# Reshaping an antibody interface against an N-acetyltransferase

The binder, an antibody Fv, covers a patch of strands, neighbouring helices and connecting loops on an N-acetyltransferase from Micrococcales. All structures and binding changes here come from computation, not laboratory measurement.

Target sequence: MDAHVTKHPEQDRYVLTVDGQERGELTYLTSDTTIELPHTFVDPALRGTGLGVRLVREALEDIRDTTDLRVIPTCPFIATWLLKNPEYRDLTRR

Starting design: VH: EVKLVESGGDLVKPGGSLKLSCAASGFTISEYLMSWVRQTPDKRLEWVATILITRDKTYYPDSVKGRFTISRDNAKNTLYLQMSSLKSEDTAMYYCARGNPEIPVIMAYWGQGTTVTVSS VL: DIELTQSPSSLTVTAGEKVTMSCKSSQSLLDDFFDTAYLTWYQQKPGQPPKLLIYWANRRDSGVPDRFTGSGSGRDFTLTISSVQAEDLAVYYCQNTLDHPPTFGAGTKLELK

Modelled complex:
């Protein structure tokens, strides 16, 4: 299974591809100071594989490393992940 | 500390319009997900509108979509619900609610409500 | 839309008794990645707005007494009050916080003898 998470700024989302096919997305809304993450989708056939977590983690790492934006975890999946991974919590406090 | 005060509820006739306000204090309204929830006379709770933090993106259930508009005025620190084409089933106590900062979809703070009655 | 069915519709108990109430969802509220269930409980005392009590099925909000316990997962959820106090007189609502619309159950009214 060959999985990649890539940013698609033209569509305001991160895309999960698996074996060359789009199987998930994480959408965002930006302001000058914030990035709100209202929606995450992963193909149900891939649930339980860890790829949903990978999509969230890699998107948050990209935001951390390439922007100064404060994360707003409107998606409950992302909010749950941040609660379980306190080393990323500062992203909501920028 | 955190306080939400709704106002503008009234008796209106079917087909009428009304604008509700929710004055916020103790926090900056533009930094939180904000919602309206109504409680009908039978005590059932129904979500009515949400405005996201970023770019004021809004969401509504089918029951009010096209008739209700959530908005905010950040300079006044106030949330609004503009209601039009009111129906008798819109009779309810209307609450505004603020999202939790870490888990925005959780309605952590509620105002005291304002009553809307739609009757002939 | 996700439907939530609460039972019983009302309970009458004596202070100090243990109370259990049910919320059943038409669809699973489980997050397959973390085994997190996105069910929220609110308490509404007479003449007051709803107050957040429990989120993610079993996490108490700050300041909520330990006598309140949320449990369950998937489609079946329980709110338990281990020793009911006079101030617990309220209606208790469950809410779907997984997906839109964020629907509520009809409530369970707790009354004291």
């Amino acid at each position: 299974m060959d999985a990649h998470v890539t940013k698609h700024p033209e569509q305001d989302r991160y895309v999960l591809t698996v074996d060359g096919q789009e199987r998930g997305e994480l959408t965002y809304l930006t302001s000058d100071t914030t990035i709100e993450l209202p929606h995450t989708f992963v193909d149900p056939a891939l649930r339980g594989t860890g790829l949903g977590v990978r999509l969230v983690r890699e998107a948050l790492e990209d935001i951390r490393d390439t922007t100064d934006l404060r994360v707003i975890p409107t998606c409950p999946f992302i909010a749950t992940w941040l609660l379980k991974n306190p080393e990323y919590r500062d992203l909501t406090r920028r | 500390e955190v306080k939400l005060v709704e106002s503008g509820g009234d008796l209106v006739k079917p087909g009428g319009s009304l604008k509700l306000s929710c004055a916020a204090s103790g926090f900056t309204i533009s930094e939180y997900l904000m919602s309206w929830v109504r409680q009908t006379p039978d005590k059932r709770l129904e979500w009515v509108a949400t405005i996201l933090i970023t770019r004021d993106k809004t969401y509504y259930p089918d029951s009010v979509k096209g008739r209700f508009t959530i908005s905010r005025d950040n300079a006044k620190n106030t949330l609004y619900l503009q209601m039009s084409s009111l129906k008798s089933e819109d009779t309810a106590m209307y609450y505004c609610a603020r999202g939790n900062p870490e888990i925005p979809v959780i309605m952590a703070y509620w105002g005291q409500g304002t009553t809307v009655t739609v009757s002939s | 839309d996700i439907e939530l069915t609460q039972s019983p519709s009302s309970l009458t108990v004596t202070a100090g008794e243990k109370v259990t109430m049910s919320c059943k969802s038409s669809q699973s509220l489980l997050d397959d990645f973390f085994d997190t269930a996105y069910l929220t409980w609110y308490q509404q005392k007479p003449g007051q707005p709803p107050k957040l009590l429990i989120y993610w099925a079993n996490r108490r909000d700050s300041g909520v007494p330990d006598r309140f316990t949320g449990s369950g997962s998937g489609r079946d959820f329980t709110l338990t009050i281990s020793s009911v106090q006079a101030e617990d007189l309220a209606v208790y609502y469950c809410q779907n916080t997984l997906d839109h619309p964020p629907t509520f159950g009809a409530g369970t009214k707790l009354e004291l003898k």

H: and L: mark the binder's heavy and light chains, each numbered sequentially; unprefixed residues belong to the target. Every trial modifies, and is compared with, the best design so far.

## Trial 1

Problem: Is L:F33M/L:R59Y predicted to make a better binder?

Solution: No, predicted comparable, so the starting design stays. L:Met33 keeps phenylalanine's contacts with Gly52 and Phe77 while trading Val42 for Val53. L:Tyr59 removes a positive charge near Lys84 but finds no lasting partner.

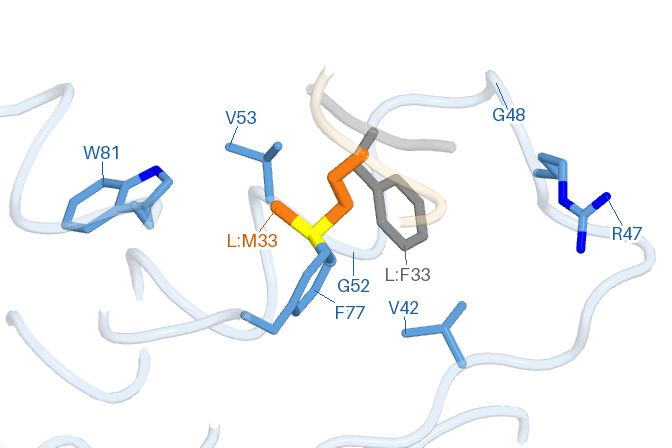
L:F33M near Val42, Gly52, Val53 and Phe77, with the old side chain gray, the new orange and target residues blue. Only one of the repeated predictions is pictured each time, with dashes for its possible hydrogen bonds; the text follows the consensus of the predictions, so the two can differ.

## Trial 2

Problem: Suppose H:I53V/L:T36V is introduced. What happens to binding?

Solution: It is predicted to improve, and both changes carry forward. H:Val53 preserves isoleucine's backbone hydrogen bond to Glu36 and contact with Ile72. L:Val36 only grazes Thr80, where threonine packs. These contacts leave the gain unexplained.

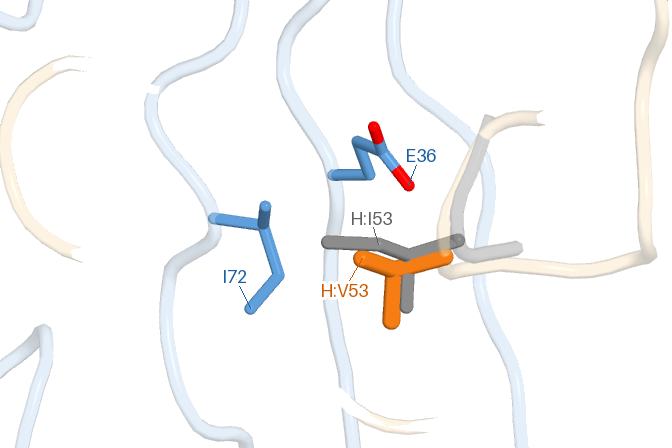
H:I53V beside Glu36 and Ile72.

## Trial 3

Problem: True or false: L:F33M/L:F34N boosts affinity.

Solution: True, predicted affinity rises, and both are kept. L:Met33 adds Val53 and Val56 to its Gly52 and Phe77 contacts. L:Asn34 gives up phenylalanine's Val53 contact, stays against Thr80 and Trp81, and hydrogen-bonds to Phe77's backbone and, through its own backbone, Lys84. Methionine brings no evident gain in trial 1, so asparagine's polar fit to this helix, or the pairing, may matter.

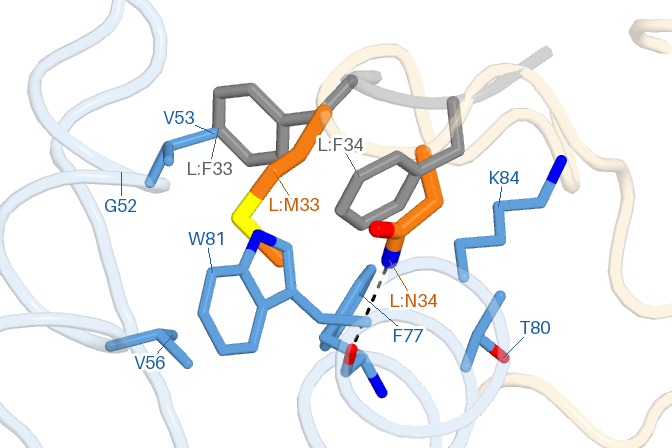
L:F33M/L:F34N among Val53, Val56, Phe77, Trp81 and Lys84.

## Trial 4

Problem: Determine whether binding rises after H:D56G/L:L98Y.

Solution: No, computed binding stays flat, and neither is kept. H:Gly56, like the aspartate, has no stable target contact, while L:Tyr98 simply takes leucine's place against Phe77.

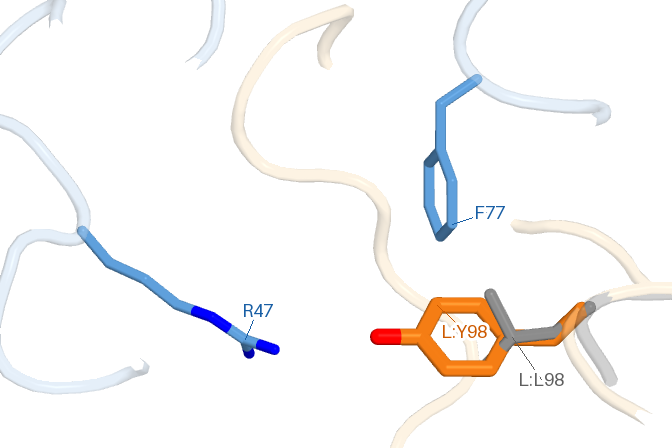
L:L98Y near Arg47 and Phe77.

## Trial 5

Problem: Is binding enhanced by H:Y59Q/L:L98G?

Solution: No, modelled binding is essentially unaltered; both are dropped. H:Gln59 loses a faint Pro38 contact, and L:Gly98 surrenders Phe77, merely brushing Pro76. Neither original side chain appears essential.

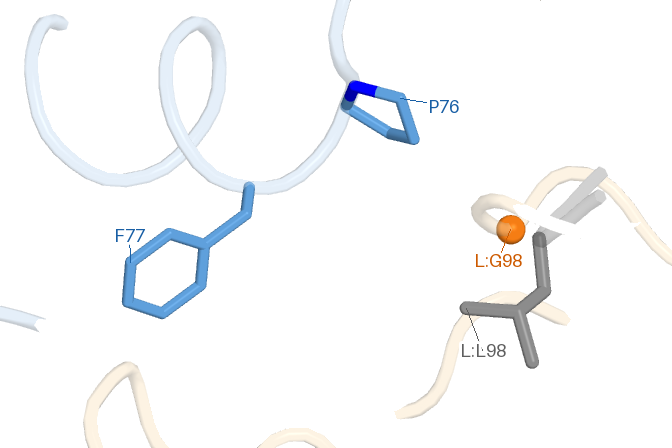
L:L98G beside Pro76 and Phe77.

## Trial 6

Problem: Does H:L52E/L:D31S/L:V36D weaken or strengthen binding?

Solution: It greatly weakens predicted binding and is discarded. H:Glu52 replaces a neutral neighbour of Glu36 with a like charge, plausibly causing repulsion. L:Ser31 loses Phe77, and nearby heavy-chain contacts with Leu29 and Thr30 disappear. A new salt bridge from L:Asp36 to Lys84 apparently cannot compensate.

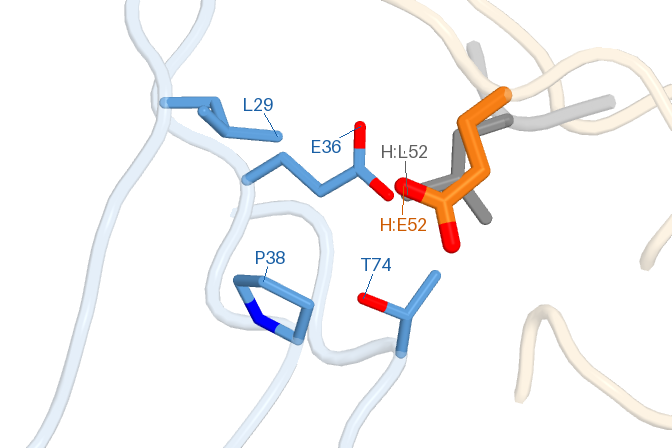
H:L52E near Leu29, Glu36, Pro38 and Thr74.

## Trial 7

Problem: Is H:L33I/H:L52V/L:W56F predicted to make a better binder?

Solution: No, predicted far worse; none is kept. L:Phe56 still touches Thr80 and Leu83 but lacks tryptophan's ring NH to hydrogen-bond with Thr80. H:Ile33 meets Thr74 more fully and H:Val52 still touches Glu36, yet H:Val53 loses its backbone bond to Glu36. Either chain could be responsible.

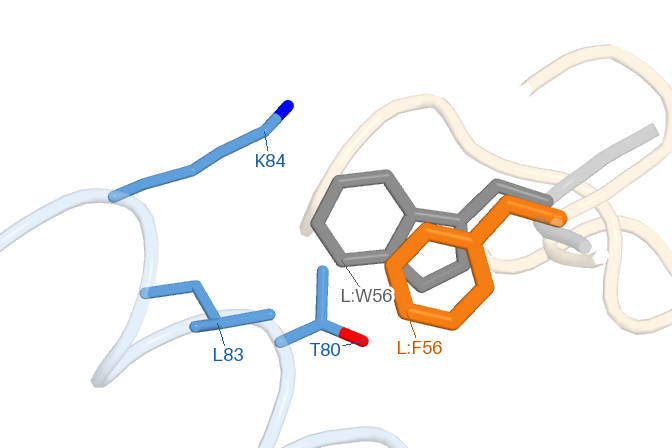
L:W56F beside Thr80, Leu83 and Lys84.

## Trial 8

Problem: Suppose H:E102D/L:D99N/L:P101F is introduced. How does binding respond?

Solution: It is expected to improve, and all three carry forward. The shorter H:Asp102 keeps Leu83 but loses the Arg89 salt bridge. L:Asn99 now skims Pro76, while L:Phe101, like proline, makes no persistent contact. The benefit may be indirect: L:His100 gains a hydrogen bond to Pro38's backbone, and both it and H:Leu33 settle against Thr74.

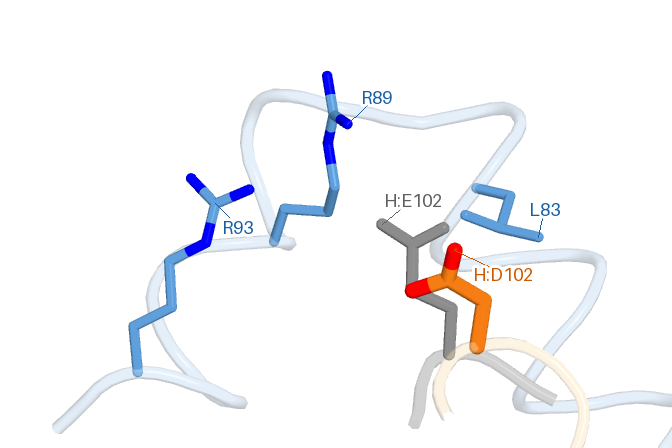
H:E102D with Leu83, Arg89 and Arg93.

## Trial 9

Problem: True or false: L:D31K/L:D32K boosts affinity.

Solution: False; predicted affinity falls, so the aspartates stay. L:Lys31 leaves Phe77 and brings positive charge near Arg47, probably an unfavourable pairing. L:Lys32 loses both the Arg47 contact and the hydrogen bond to Gly48's backbone.

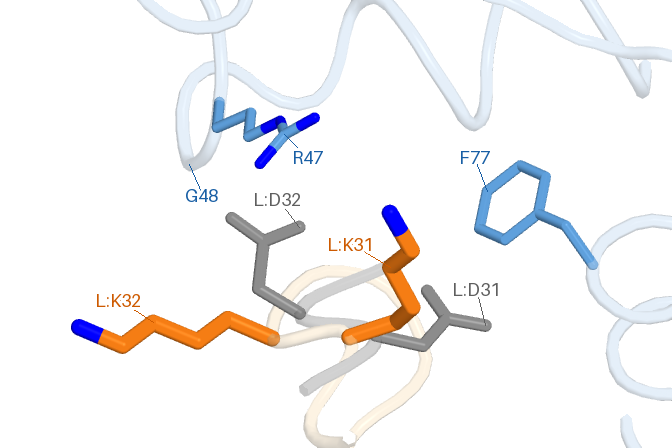
L:D31K/L:D32K near Arg47, Gly48 and Phe77.

## Trial 10

Problem: Determine whether binding rises after H:Y59V/L:Y38R.

Solution: No, computed binding falls, and both are dropped. L:Arg38 preserves tyrosine's hydrogen bonds to Thr80 and Pro76's backbone but loses Phe77, suggesting that aromatic packing matters. H:Val59 also loses a glancing Pro38 contact, so the cause is not isolated.

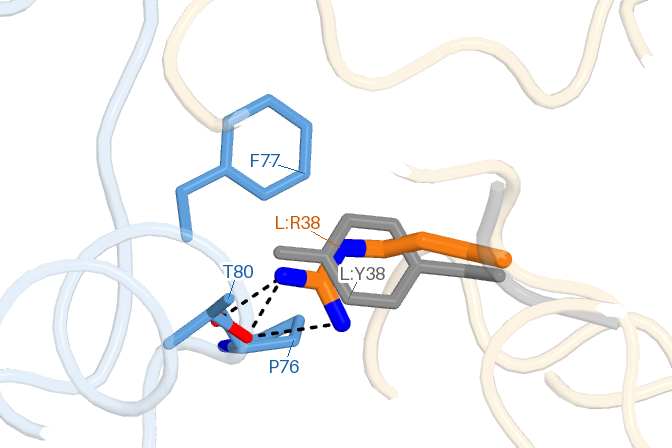
L:Y38R beside Pro76, Phe77 and Thr80.

## Trial 11

Problem: Is binding enhanced by H:T54N/H:R55L?

Solution: No, the prediction hardly moves; neither is kept. H:Asn54 exchanges threonine's side-chain hydrogen bond to Glu36 for bonds to Thr34 and Leu29's backbone. H:Leu55 trades arginine's bonds to Thr30 for contact with Leu29. Gains and losses seem to balance.

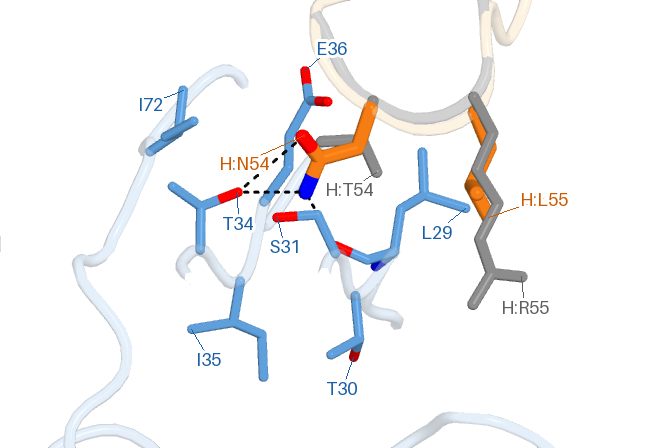
H:T54N/H:R55L near Leu29, Thr30, Thr34 and Glu36.

## Trial 12

Problem: Does H:L52F/H:I103E weaken or strengthen binding?

Solution: It weakens modelled binding and is set aside. H:Phe52 adds Thr74 to leucine's Glu36 and Pro38 contacts. H:Glu103 keeps Leu83, reaches Ala79 and hydrogen-bonds to Thr80, while L:Trp56 loses its own bond there. Extra bulk, or a charge against nonpolar residues, may cost more than the new contacts return.

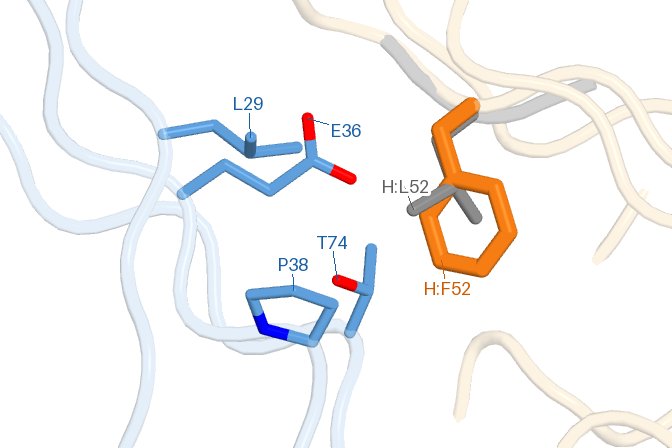
H:L52F among Leu29, Glu36, Pro38 and Thr74.

## Trial 13

Problem: Is H:L52N/H:P104V/L:D31F predicted to make a better binder?

Solution: No, predicted much worse; all are dropped. H:Asn52 hydrogen-bonds to Glu36 but loses Pro38, and L:Phe31 adds Thr40 alongside Phe77. H:Val104 moves from Pro73 and Thr74 to Pro76 and Ala79, while the two preceding residues lose Leu83. Proline's rigid ring may be what positions this loop.

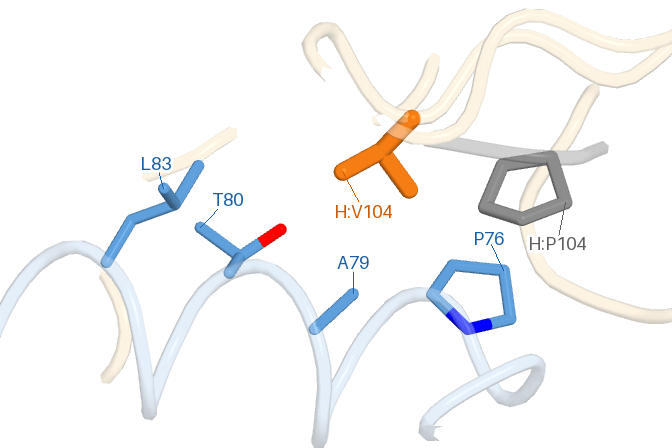
H:P104V near Pro76, Ala79 and Leu83, with the old binder overlaid on the new pose.

## Trial 14

Problem: Suppose L:D32Q/L:V36I is introduced. What happens to binding?

Solution: Little difference is predicted, and neither is kept. L:Gln32 retains Arg47 without the Gly48 hydrogen bond, and L:Ile36 rests on Thr80 as valine does. L:Trp56 loses its Thr80 bond, so that bond alone seems dispensable.

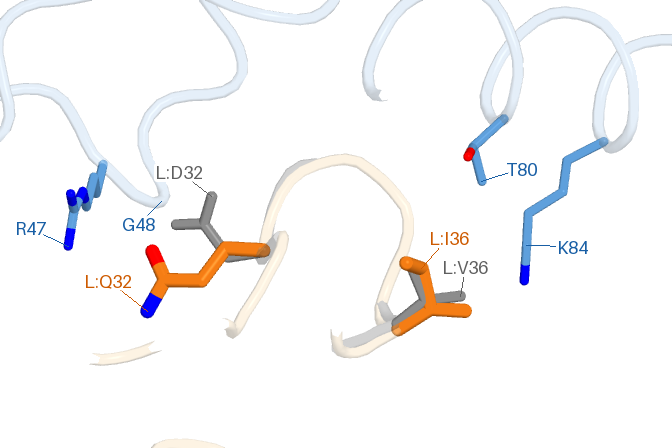
L:D32Q/L:V36I with Arg47, Gly48, Thr80 and Lys84.

## Trial 15

Problem: True or false: H:P104T/L:D31L boosts affinity.

Solution: False; predicted affinity drops sharply, and both are discarded. H:Thr104 keeps Thr74 but exchanges Pro73 for Ala79. L:Leu31 retains Phe77, yet L:Met33 loses Val53 and Val56, and L:Asn34 its bond to Phe77. Both loops may be disturbed.

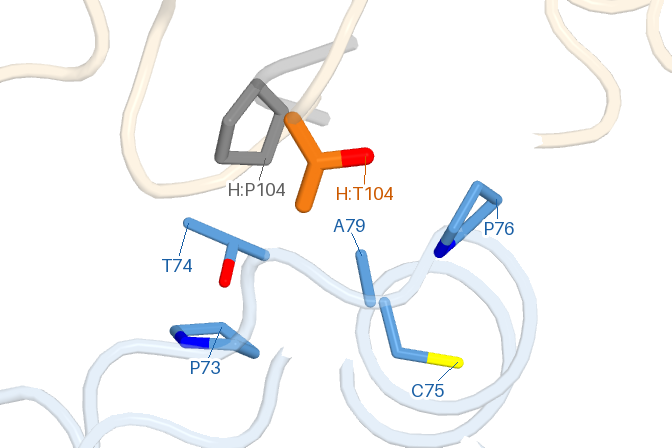
H:P104T near Pro73, Thr74 and Ala79.

## Trial 16

Problem: Determine whether binding rises after L:W56S/L:T97W.

Solution: No, computed binding falls; neither carries forward. Small L:Ser56 loses tryptophan's hold on Thr80 and Leu83. L:Trp97 turns a faint Pro76 contact into packing against Pro76 and Thr80, apparently an inadequate substitute.

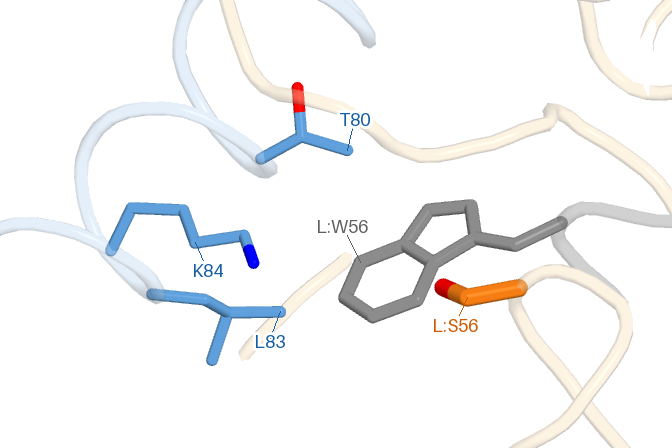
L:W56S beside Thr80, Leu83 and Lys84.

## Trial 17

Problem: Is binding enhanced by H:T54F/H:P104S/L:N34I?

Solution: No, predicted binding is greatly diminished, and none is kept. The changes remove the hydroxyl of H:Thr54 at Glu36, the ring of H:Pro104 at Pro73 and Thr74, and the amide of L:Asn34 along the helix. The modelled complex is too uncertain to reveal any replacement contacts.

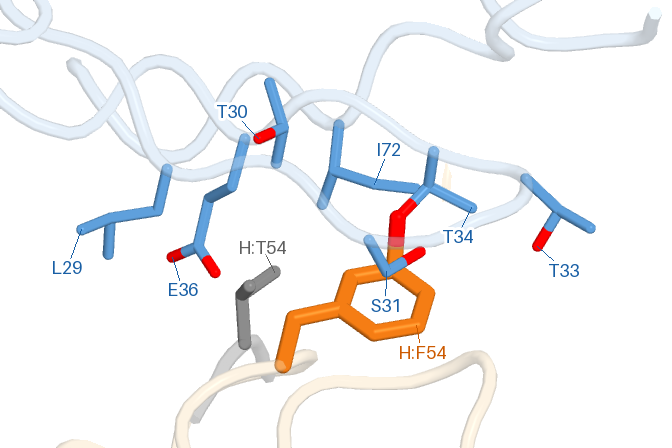
H:T54F near Leu29, Thr30, Thr34 and Glu36.

## What the target wants

The best design overall comes from trial 8 and is predicted to bind far better than the start. It carries H:I53V/H:E102D/L:F33M/L:F34N/L:T36V/L:D99N/L:P101F.

Final design: VH: EVKLVESGGDLVKPGGSLKLSCAASGFTISEYLMSWVRQTPDKRLEWVATILVTRDKTYYPDSVKGRFTISRDNAKNTLYLQMSSLKSEDTAMYYCARGNPDIPVIMAYWGQGTTVTVSS VL: DIELTQSPSSLTVTAGEKVTMSCKSSQSLLDDMNDVAYLTWYQQKPGQPPKLLIYWANRRDSGVPDRFTGSGSGRDFTLTISSVQAEDLAVYYCQNTLNHFPTFGAGTKLELK

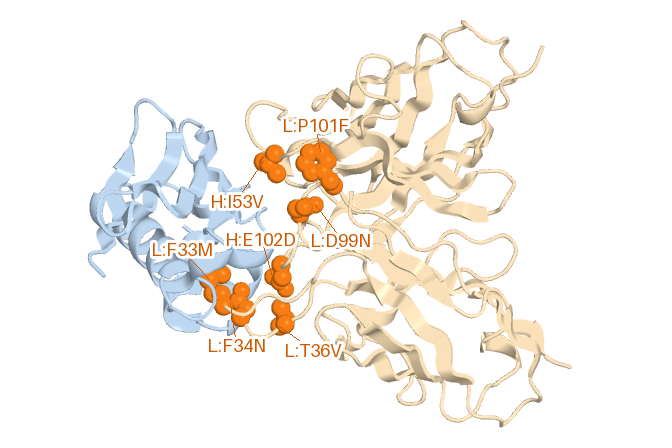
The final complex, with the target pale blue, the binder pale orange and side chains differing from the start as orange spheres.

Every trial combines changes, so preferences at single positions are inferences.

Along the strands, the predictions favor medium-sized, nonpolar H:Leu52 against Glu36 and Pro38, hydrogen bonds from H:Val53 and H:Thr54 to Glu36, and rigid H:Pro104 against Pro73 and Thr74. Over the helices, they favor flexible, hydrophobic L:Met33 near Val53 and Val56, polar L:Asn34 bonding to the backbone, and aromatic L:Tyr38 and L:Trp56 around Thr80. Valine or isoleucine suits position L:36, while L:98 tolerates very different sizes.

The predictions argue against an acid facing Glu36, lysines near Arg47 and a smaller replacement for L:Trp56. They also favor leaving H:Leu52, H:Pro104 and L:Asp31 alone: every trial that replaces any of them lowers predicted binding, even when new contacts appear.